Reshaping a nanobody against BAF

A helical tyrosine, flanked by hydrophobic side chains, is the landmark of this site on BAF nuclear assembly factor 1, a small DNA-binding protein.

Target sequence: MCCARNSTACTALTLSNQAKYFTGVVVFDSKETMSSTSQKHKDFVAEPMGEKPVMALAGIGEVLGKRLEDKGFDKAYVVLGQFLVLKKDEELFRDWLKDTCGANVKQQGDCYGCLKEWCDAFL

Starting nanobody: QWQLVESGGGLVQAGGSLRLSCTASGFTFSGAILGWYRQTAGNEREWVAFILPNGITEYADSVKGRFTISRDNAKNTVYLQMNSLKPEDTAVYYCAALPLGPEDYRGGGGFYWGQGTPVTVSS

The two are predicted to dock like this:
Amino acid sequence: MCCARNSTACTALTLSNQAKYFTGVVVFDSKETMSSTSQKHKDFVAEPMGEKPVMALAGIGEVLGKRLEDKGFDKAYVVLGQFLVLKKDEELFRDWLKDTCGANVKQQGDCYGCLKEWCDAFL
Amino acid sequence: QWQLVESGGGLVQAGGSLRLSCTASGFTFSGAILGWYRQTAGNEREWVAFILPNGITEYADSVKGRFTISRDNAKNTVYLQMNSLKPEDTAVYYCAALPLGPEDYRGGGGFYWGQGTPVTVSS
């Protein structure tokens, strides 16, 4: 949270003591400003996705994961396939996710950001 | 290391058919997203079709109902059956692969691309 562009302080990690590893993201124009990157996000983008289940995607919990699985999107790579079909377009992908599994605005952003960062690292 | 070798392109009259093949090596074929793109002079490559590791297929609107993508994992080969060809299908067709497993990561990312096979559809 603390390393935003205008922040003068970095918050201690573990509350004990690694203040400088509190990481904020400065974004130029998006509601993704100040997003805290979840551990789920970090884990997903750390390696090629392989056969990971759809729930491995940030923003996709048990409820959304079940809905996606029921429609044939049981692996993260199936959602990646759809993301690529949509040419990685943020608005089209968010709308598709909402229409397909009922993701709310936060869940849409988390999943989009996770896939975008994964693609930036591995594509 | 890895290879993608296309074949089957050529000259065909409008309304005709061609079958493109792409044989792959050097990565885990069964775990990869495979696809076909095409390119005309002076334009960006255009997506044509994808087939996912689980067999799900997707097509660009311009080719739906006329083209069929398929894969044979035993032969490490992806195919594009092109029927009812039109002059606007004239392009260089490229095989594309996106390996998804950690053992296939090469750093730097991106689709793997074949050399392309030209297809000319005459009126």

All structures and outcomes here were computed rather than measured, reflecting how a structure prediction model judged each variant's interface. Numbering is sequential along each chain and follows no antibody scheme.

At the start, the nanobody's CDR2 residues Leu52, Pro53 and Asn54 gathered around that tyrosine, target Tyr77, together with Leu100 of CDR3. Binder Ile33, Trp47, Phe50, Glu58 and Phe111 between them covered target Leu80, Leu84 and Val85, while CDR3 also reached the target's C-terminus. Each variant was made from the running best and compared with it.

Changing Leu98 to Phe in CDR3 reduced predicted binding. The leucine had rested against target Leu123, and with the ring in its place the model found no reliable pose, perhaps for lack of room.

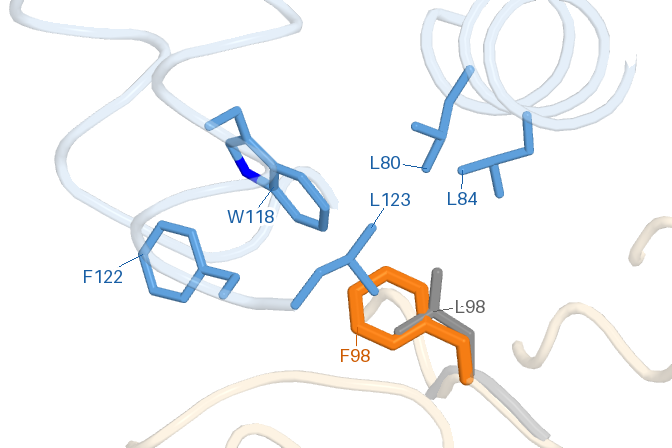
Leu98 to Phe, laid onto the earlier pose near target Leu84, Trp118 and Leu123, with the old side chain gray, the new one orange and target residues blue. In every panel, a dashed line is a polar contact in that particular model; the discussion ignores those that don't recur across predictions.

Leu52 to Ile in CDR2 was disfavored by the calculation. Leucine had lain against target Tyr77 and Val78, whereas the isomer could not be placed confidently. Branching next to the backbone may fit poorly against this helix.

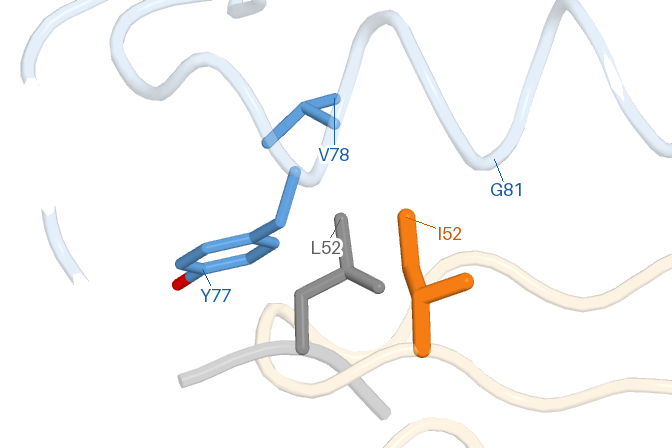
Leu52 to Ile, with target Tyr77, Val78 and Gly81.

Ile56 to Ala, also in CDR2, left predicted binding essentially unchanged. Isoleucine had only grazed target Gly72 and Val78, and alanine made no consistent contact, so there was apparently little to lose. The change was not kept.

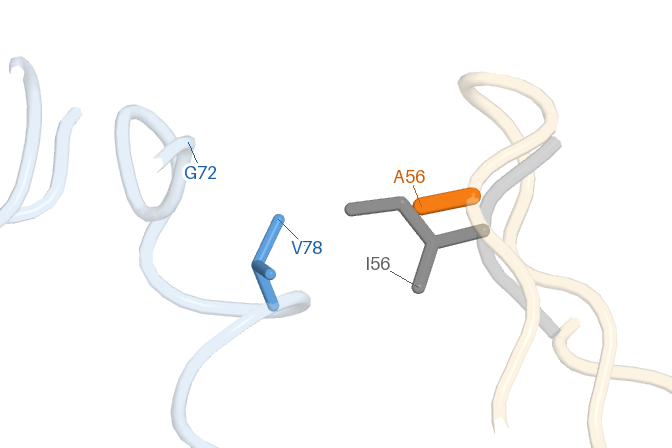
Ile56 to Ala, with target Gly72 and Val78.

Leu52 to Trp was predicted to weaken binding. The indole retained target Tyr77 and Val78, reached Gly81 and hydrogen-bonded to the Tyr77 backbone. Binder Asn54 also gained a hydrogen bond to target Asp74, and binder Ile56 settled against target Gly72. These gains do not explain the result.

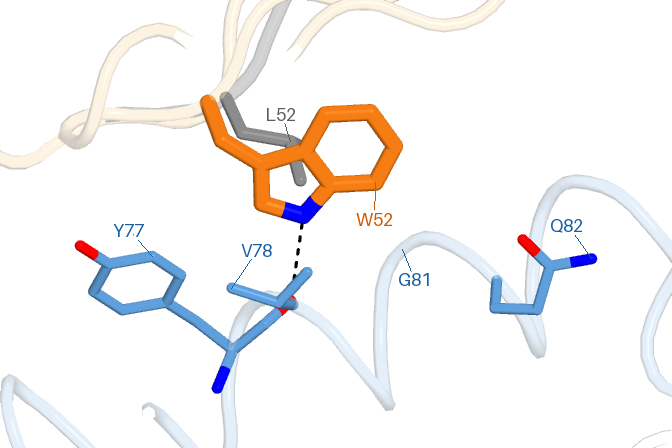
Leu52 to Trp, with target Tyr77, Val78, Gly81 and Gln82.

Tyr105 to Asp in CDR3 was expected to reduce affinity. The ring had leaned on target Pro48 and Phe122, and the variant's pose was uncertain. A short, negatively charged side chain is plausibly a poor neighbor for that nonpolar pair.

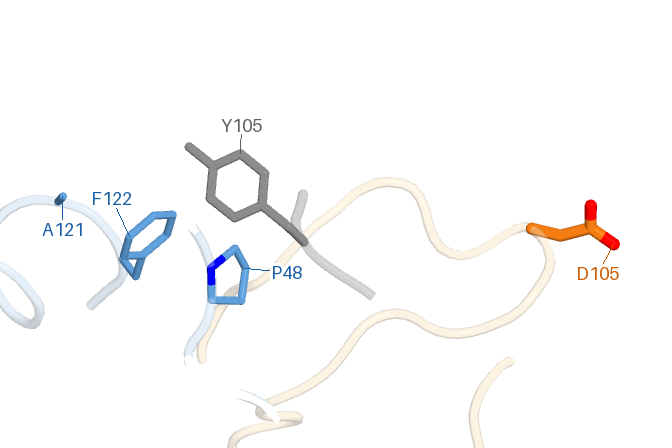
Tyr105 to Asp, laid onto the earlier pose near target Pro48 and Phe122.

The calculation disfavored Gly109 to Tyr in CDR3. Glycine had brushed target Phe122 and Leu123, while tyrosine met Pro48 and Trp118 and formed a main-chain hydrogen bond with Phe122. The nanobody shifted, however. Its Leu100 reached target Leu80 but lost a backbone hydrogen bond with target Gly50, and its Phe50 left target Leu84. Those losses may have outweighed the gains.

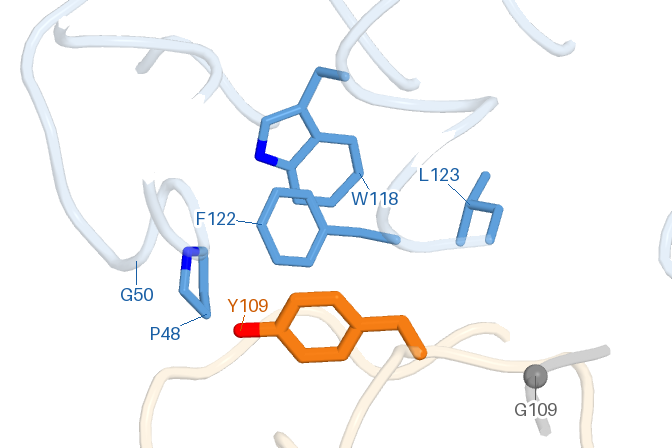
Gly109 to Tyr, with the old binder laid onto the new pose near target Pro48, Trp118 and Phe122.

Pro53 to Glu sharply reduced predicted binding. Proline had sat against target Tyr77, and no dependable pose emerged without it. Its ring probably both supplies a compact nonpolar surface and restrains CDR2, neither of which a flexible glutamate does well.

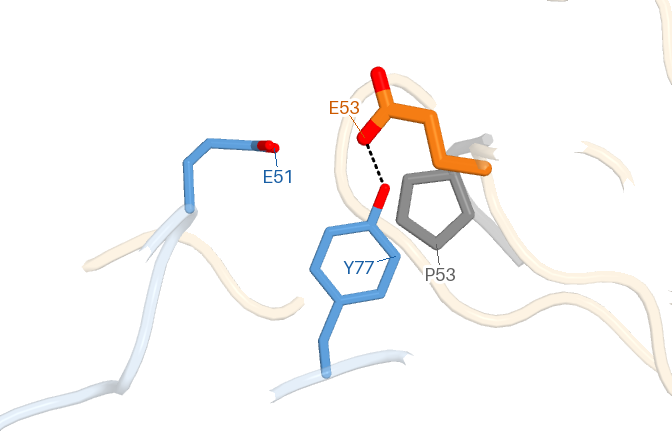
Pro53 to Glu, with target Glu51 and Tyr77.

Leu100 to Val was predicted to be harmful. Leucine had touched target Tyr77 while its backbone paired with that of target Gly50. The shorter valine may be unable to do both, although the model was too unsure of the pose to show this.

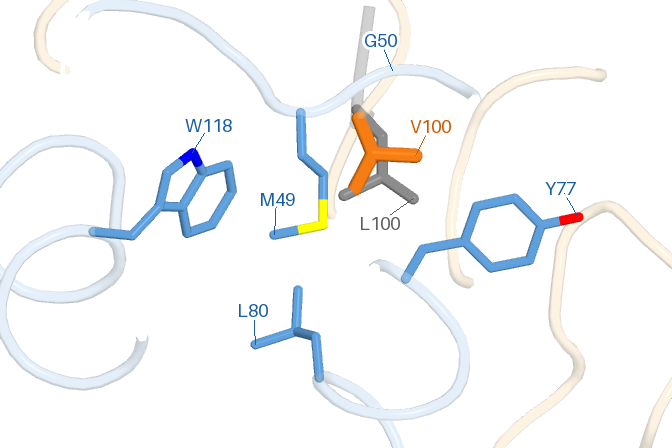
Leu100 to Val, with target Met49, Gly50 and Tyr77.

Leu100 to Tyr was expected to reduce affinity greatly. No trustworthy arrangement replaced the leucine's contacts with target Gly50 and Tyr77. Taken with valine, this suggests a space sensitive to shape, suiting neither a shorter branch nor a long ring with a polar tip.

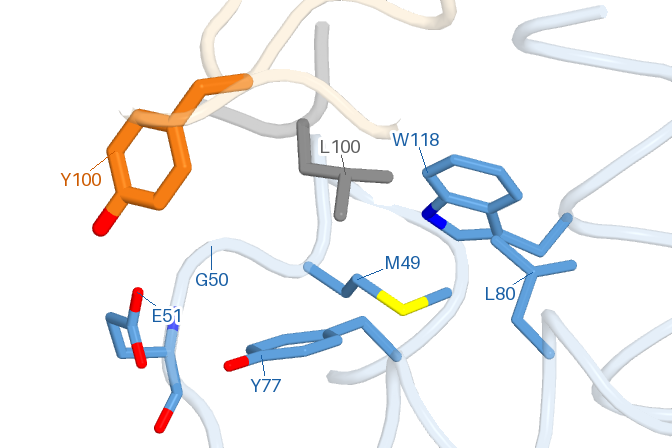
Leu100 to Tyr, with target Gly50, Glu51 and Tyr77.

Pro102 to Ala in CDR3 improved predicted binding, and this variant replaced the starting design as the running best. Both residues only skimmed target Pro48, so the local contact offers no explanation. The pose shifted, possibly because removing proline let the loop settle differently.

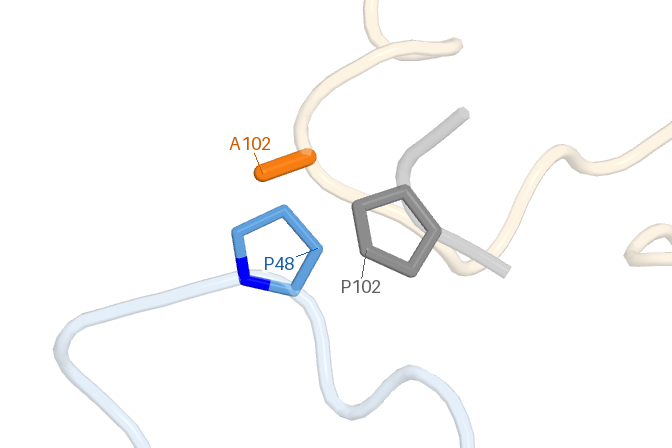
Pro102 to Ala, with target Pro48.

Combining Leu52 to Phe, Leu100 to Phe, Ala102 to Tyr and Gly108 to Pro was predicted to weaken binding. Binder Leu52 had by now been resting on target Val78 alone, and its replacement added Tyr77 and Gly81. Binder Phe100 added target Met49, while binder Tyr102 and Pro108 engaged target Pro48 and Phe122, respectively. As the nanobody moved, its Phe50 traded target Leu84 for Gly81 and Val85, and its Asn54 bonded to target Asp74, but its Glu58 left target Val85 and its Gly110 lost a backbone bond with target Phe122. No single change could be blamed.

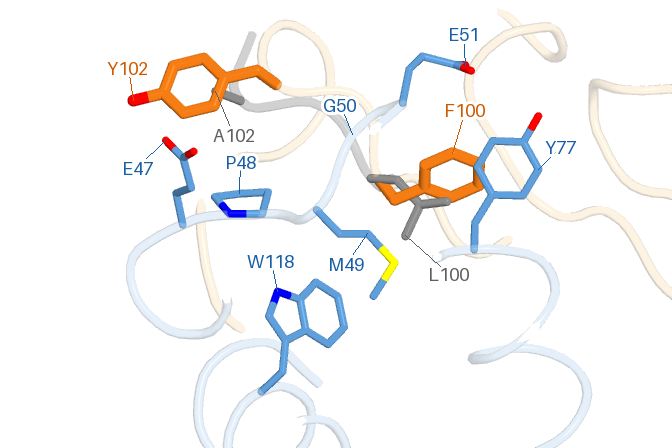
Leu100 to Phe and Ala102 to Tyr, with target Pro48, Met49, Gly50 and Tyr77.

Leu52 to Phe on its own was favored by the calculation and carried forward. The ring spread from target Val78 onto Tyr77 and Gly81, where the lack of a side chain plausibly leaves room for a flat group. In the shifted pose, binder Phe50 gained target Gly81 and Val85, and binder Leu100 gained target Met49, though binder Glu58 drew away from Val85. Tryptophan had reached the same residues as this ring, so it may have been too bulky, but it was tried before position 102 changed.

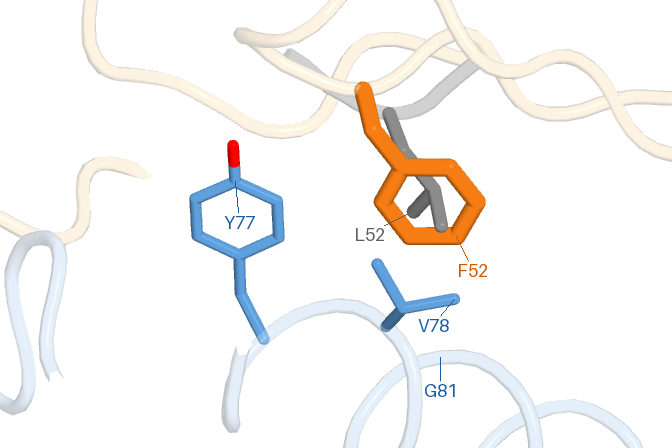
Leu52 to Phe, with target Tyr77, Val78 and Gly81.

Together, Ile33 to Phe, Phe52 to Leu, Gly101 to Tyr and Phe111 to Lys greatly reduced predicted binding. The complex could not be modelled confidently. Besides undoing the ring at 52, the set added bulk beside target Leu80 and Pro48 and put a charge where binder Phe111 had covered target Leu84. Any of these could have contributed.

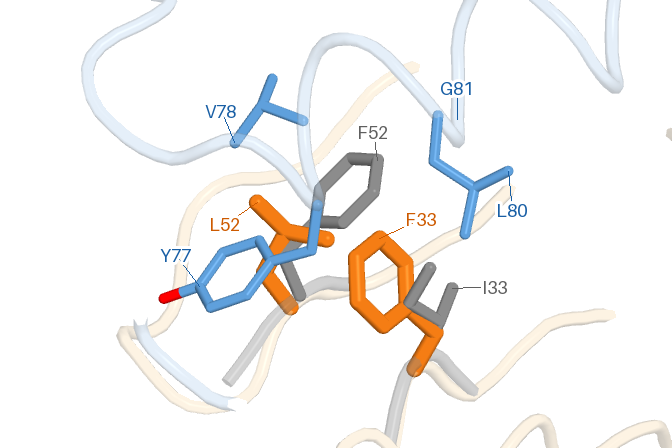
Phe52 to Leu and Ile33 to Phe, laid onto the earlier pose near target Tyr77, Val78, Leu80 and Gly81.

Pro53 to Leu was strongly disfavored by the calculation. Leucine still met target Tyr77 and also reached Glu51, so contact alone was evidently insufficient. With both a charged and a hydrophobic replacement faring poorly, proline's hold on the loop's shape seems the likelier requirement.

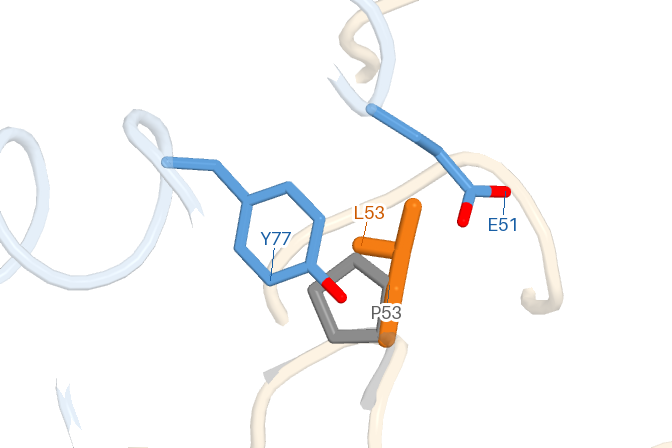
Pro53 to Leu, with the old binder laid onto the new pose near target Glu51 and Tyr77.

A variant carrying Asn54 to Pro, Leu98 to Tyr, Leu100 to Val and Gly109 to Glu was predicted to be very harmful. It gave no credible pose. Proline cannot donate hydrogen bonds as binder Asn54 could to target Asp74 and Tyr77, the valine had already been disfavored alone, and the other changes brought bulk and charge near target Leu123. Their effects could not be separated.

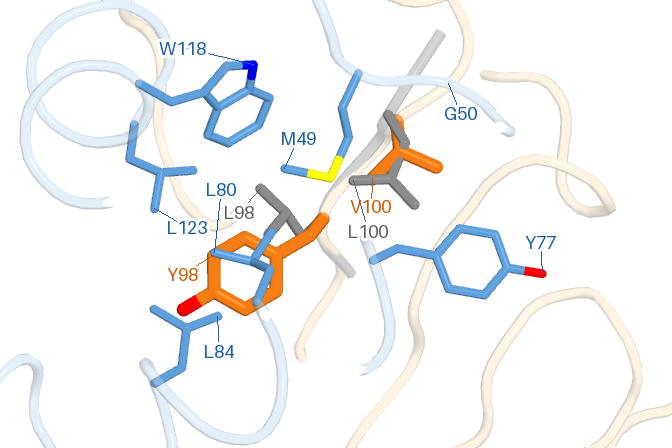
Leu100 to Val and Leu98 to Tyr, laid onto the earlier pose near target Gly50, Tyr77 and Leu123.

With Asn54 to Tyr, predicted binding fell steeply. Asparagine had hydrogen-bonded to target Asp74 and nestled against Tyr77, bonding to it through the backbone as well. The variant's placement was unresolved, but a large ring probably cannot reproduce that compact polar arrangement.

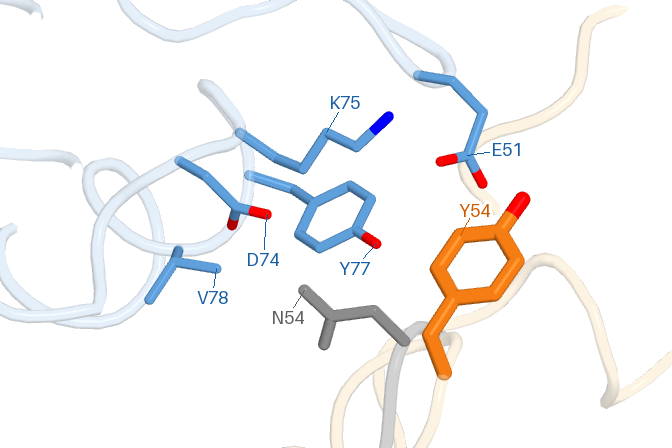
Asn54 to Tyr, laid onto the earlier pose near target Asp74, Lys75 and Tyr77.

Glu58 to Leu in CDR2 was expected to enhance affinity and joined the running best. Glutamate had lightly touched target Phe73 and Gln82, and leucine was similarly peripheral beside Gln82 and Val85. Such faint contacts explain little, though shedding a charge at the edge of a hydrophobic patch may have helped.

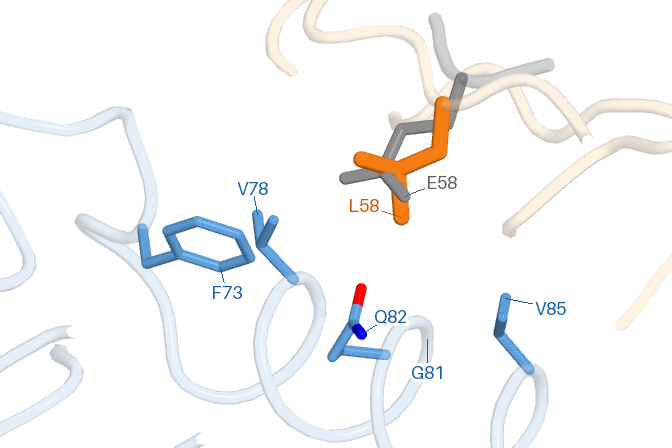
Glu58 to Leu, with target Phe73, Gln82 and Val85.

Phe50 to Tyr, Ala102 to Pro, Tyr105 to Arg and Arg106 to Pro were together predicted to strengthen binding, and all were kept. Binder Tyr50 covered target Gly81 and Val85 as phenylalanine had, and the restored Pro102 still skimmed target Pro48. Binder Arg105 gave up the tyrosine's contacts with target Pro48, Trp118 and Phe122, while binder Pro106 came just within reach of Phe122. The contacts do not account for the gain, and no change can be credited individually.

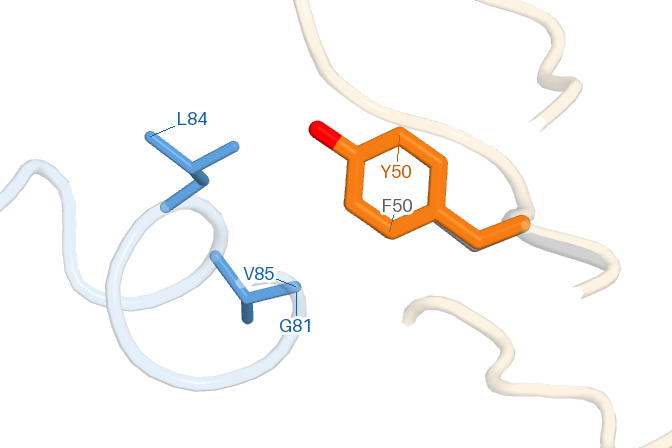
Phe50 to Tyr, with target Gly81, Leu84 and Val85.

That variant was the best overall, with a confidently modelled interface and predicted binding far better than at the start. It carried Phe50 to Tyr, Leu52 to Phe, Glu58 to Leu, Tyr105 to Arg and Arg106 to Pro.

Final nanobody: QWQLVESGGGLVQAGGSLRLSCTASGFTFSGAILGWYRQTAGNEREWVAYIFPNGITLYADSVKGRFTISRDNAKNTVYLQMNSLKPEDTAVYYCAALPLGPEDRPGGGGFYWGQGTPVTVSS

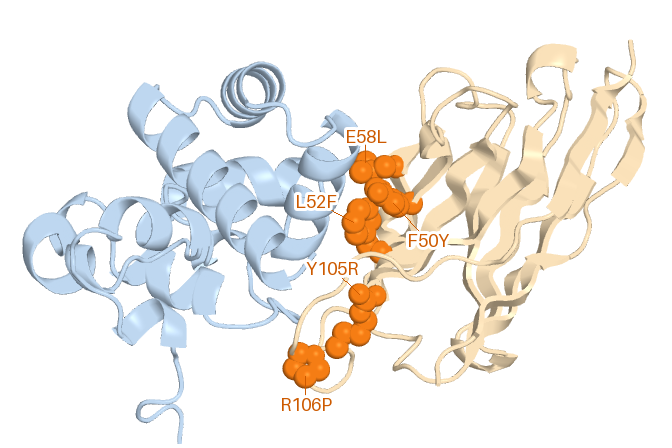
The final complex, with the target pale blue, the binder pale orange and side chains that differ from the start as orange spheres.

The predictions favor a binder that closely surrounds target Tyr77. In this nanobody that means a phenylalanine at 52 reaching target Val78 and Gly81, a proline at 53, an asparagine at 54 bonded to target Asp74, and a leucine at 100 whose backbone pairs with target Gly50. Beyond this core, binder Trp47, Tyr50 and Phe111 give aromatic cover to the target's Gly81, Leu84 and Val85 patch, and binder Leu98 meets target Leu123. Leucine is preferred to glutamate at binder position 58. Position 105 need not be aromatic, since arginine was accepted alongside other changes, although aspartate was disfavored.

The calculations argue against replacing binder Pro53, against isoleucine or tryptophan at 52, against valine or tyrosine at 100, and against aromatic rings at 54, 98 or 109. Several disfavored variants gained new contacts, so the predictions appear to reward a good fit around the target tyrosine more than added bulk.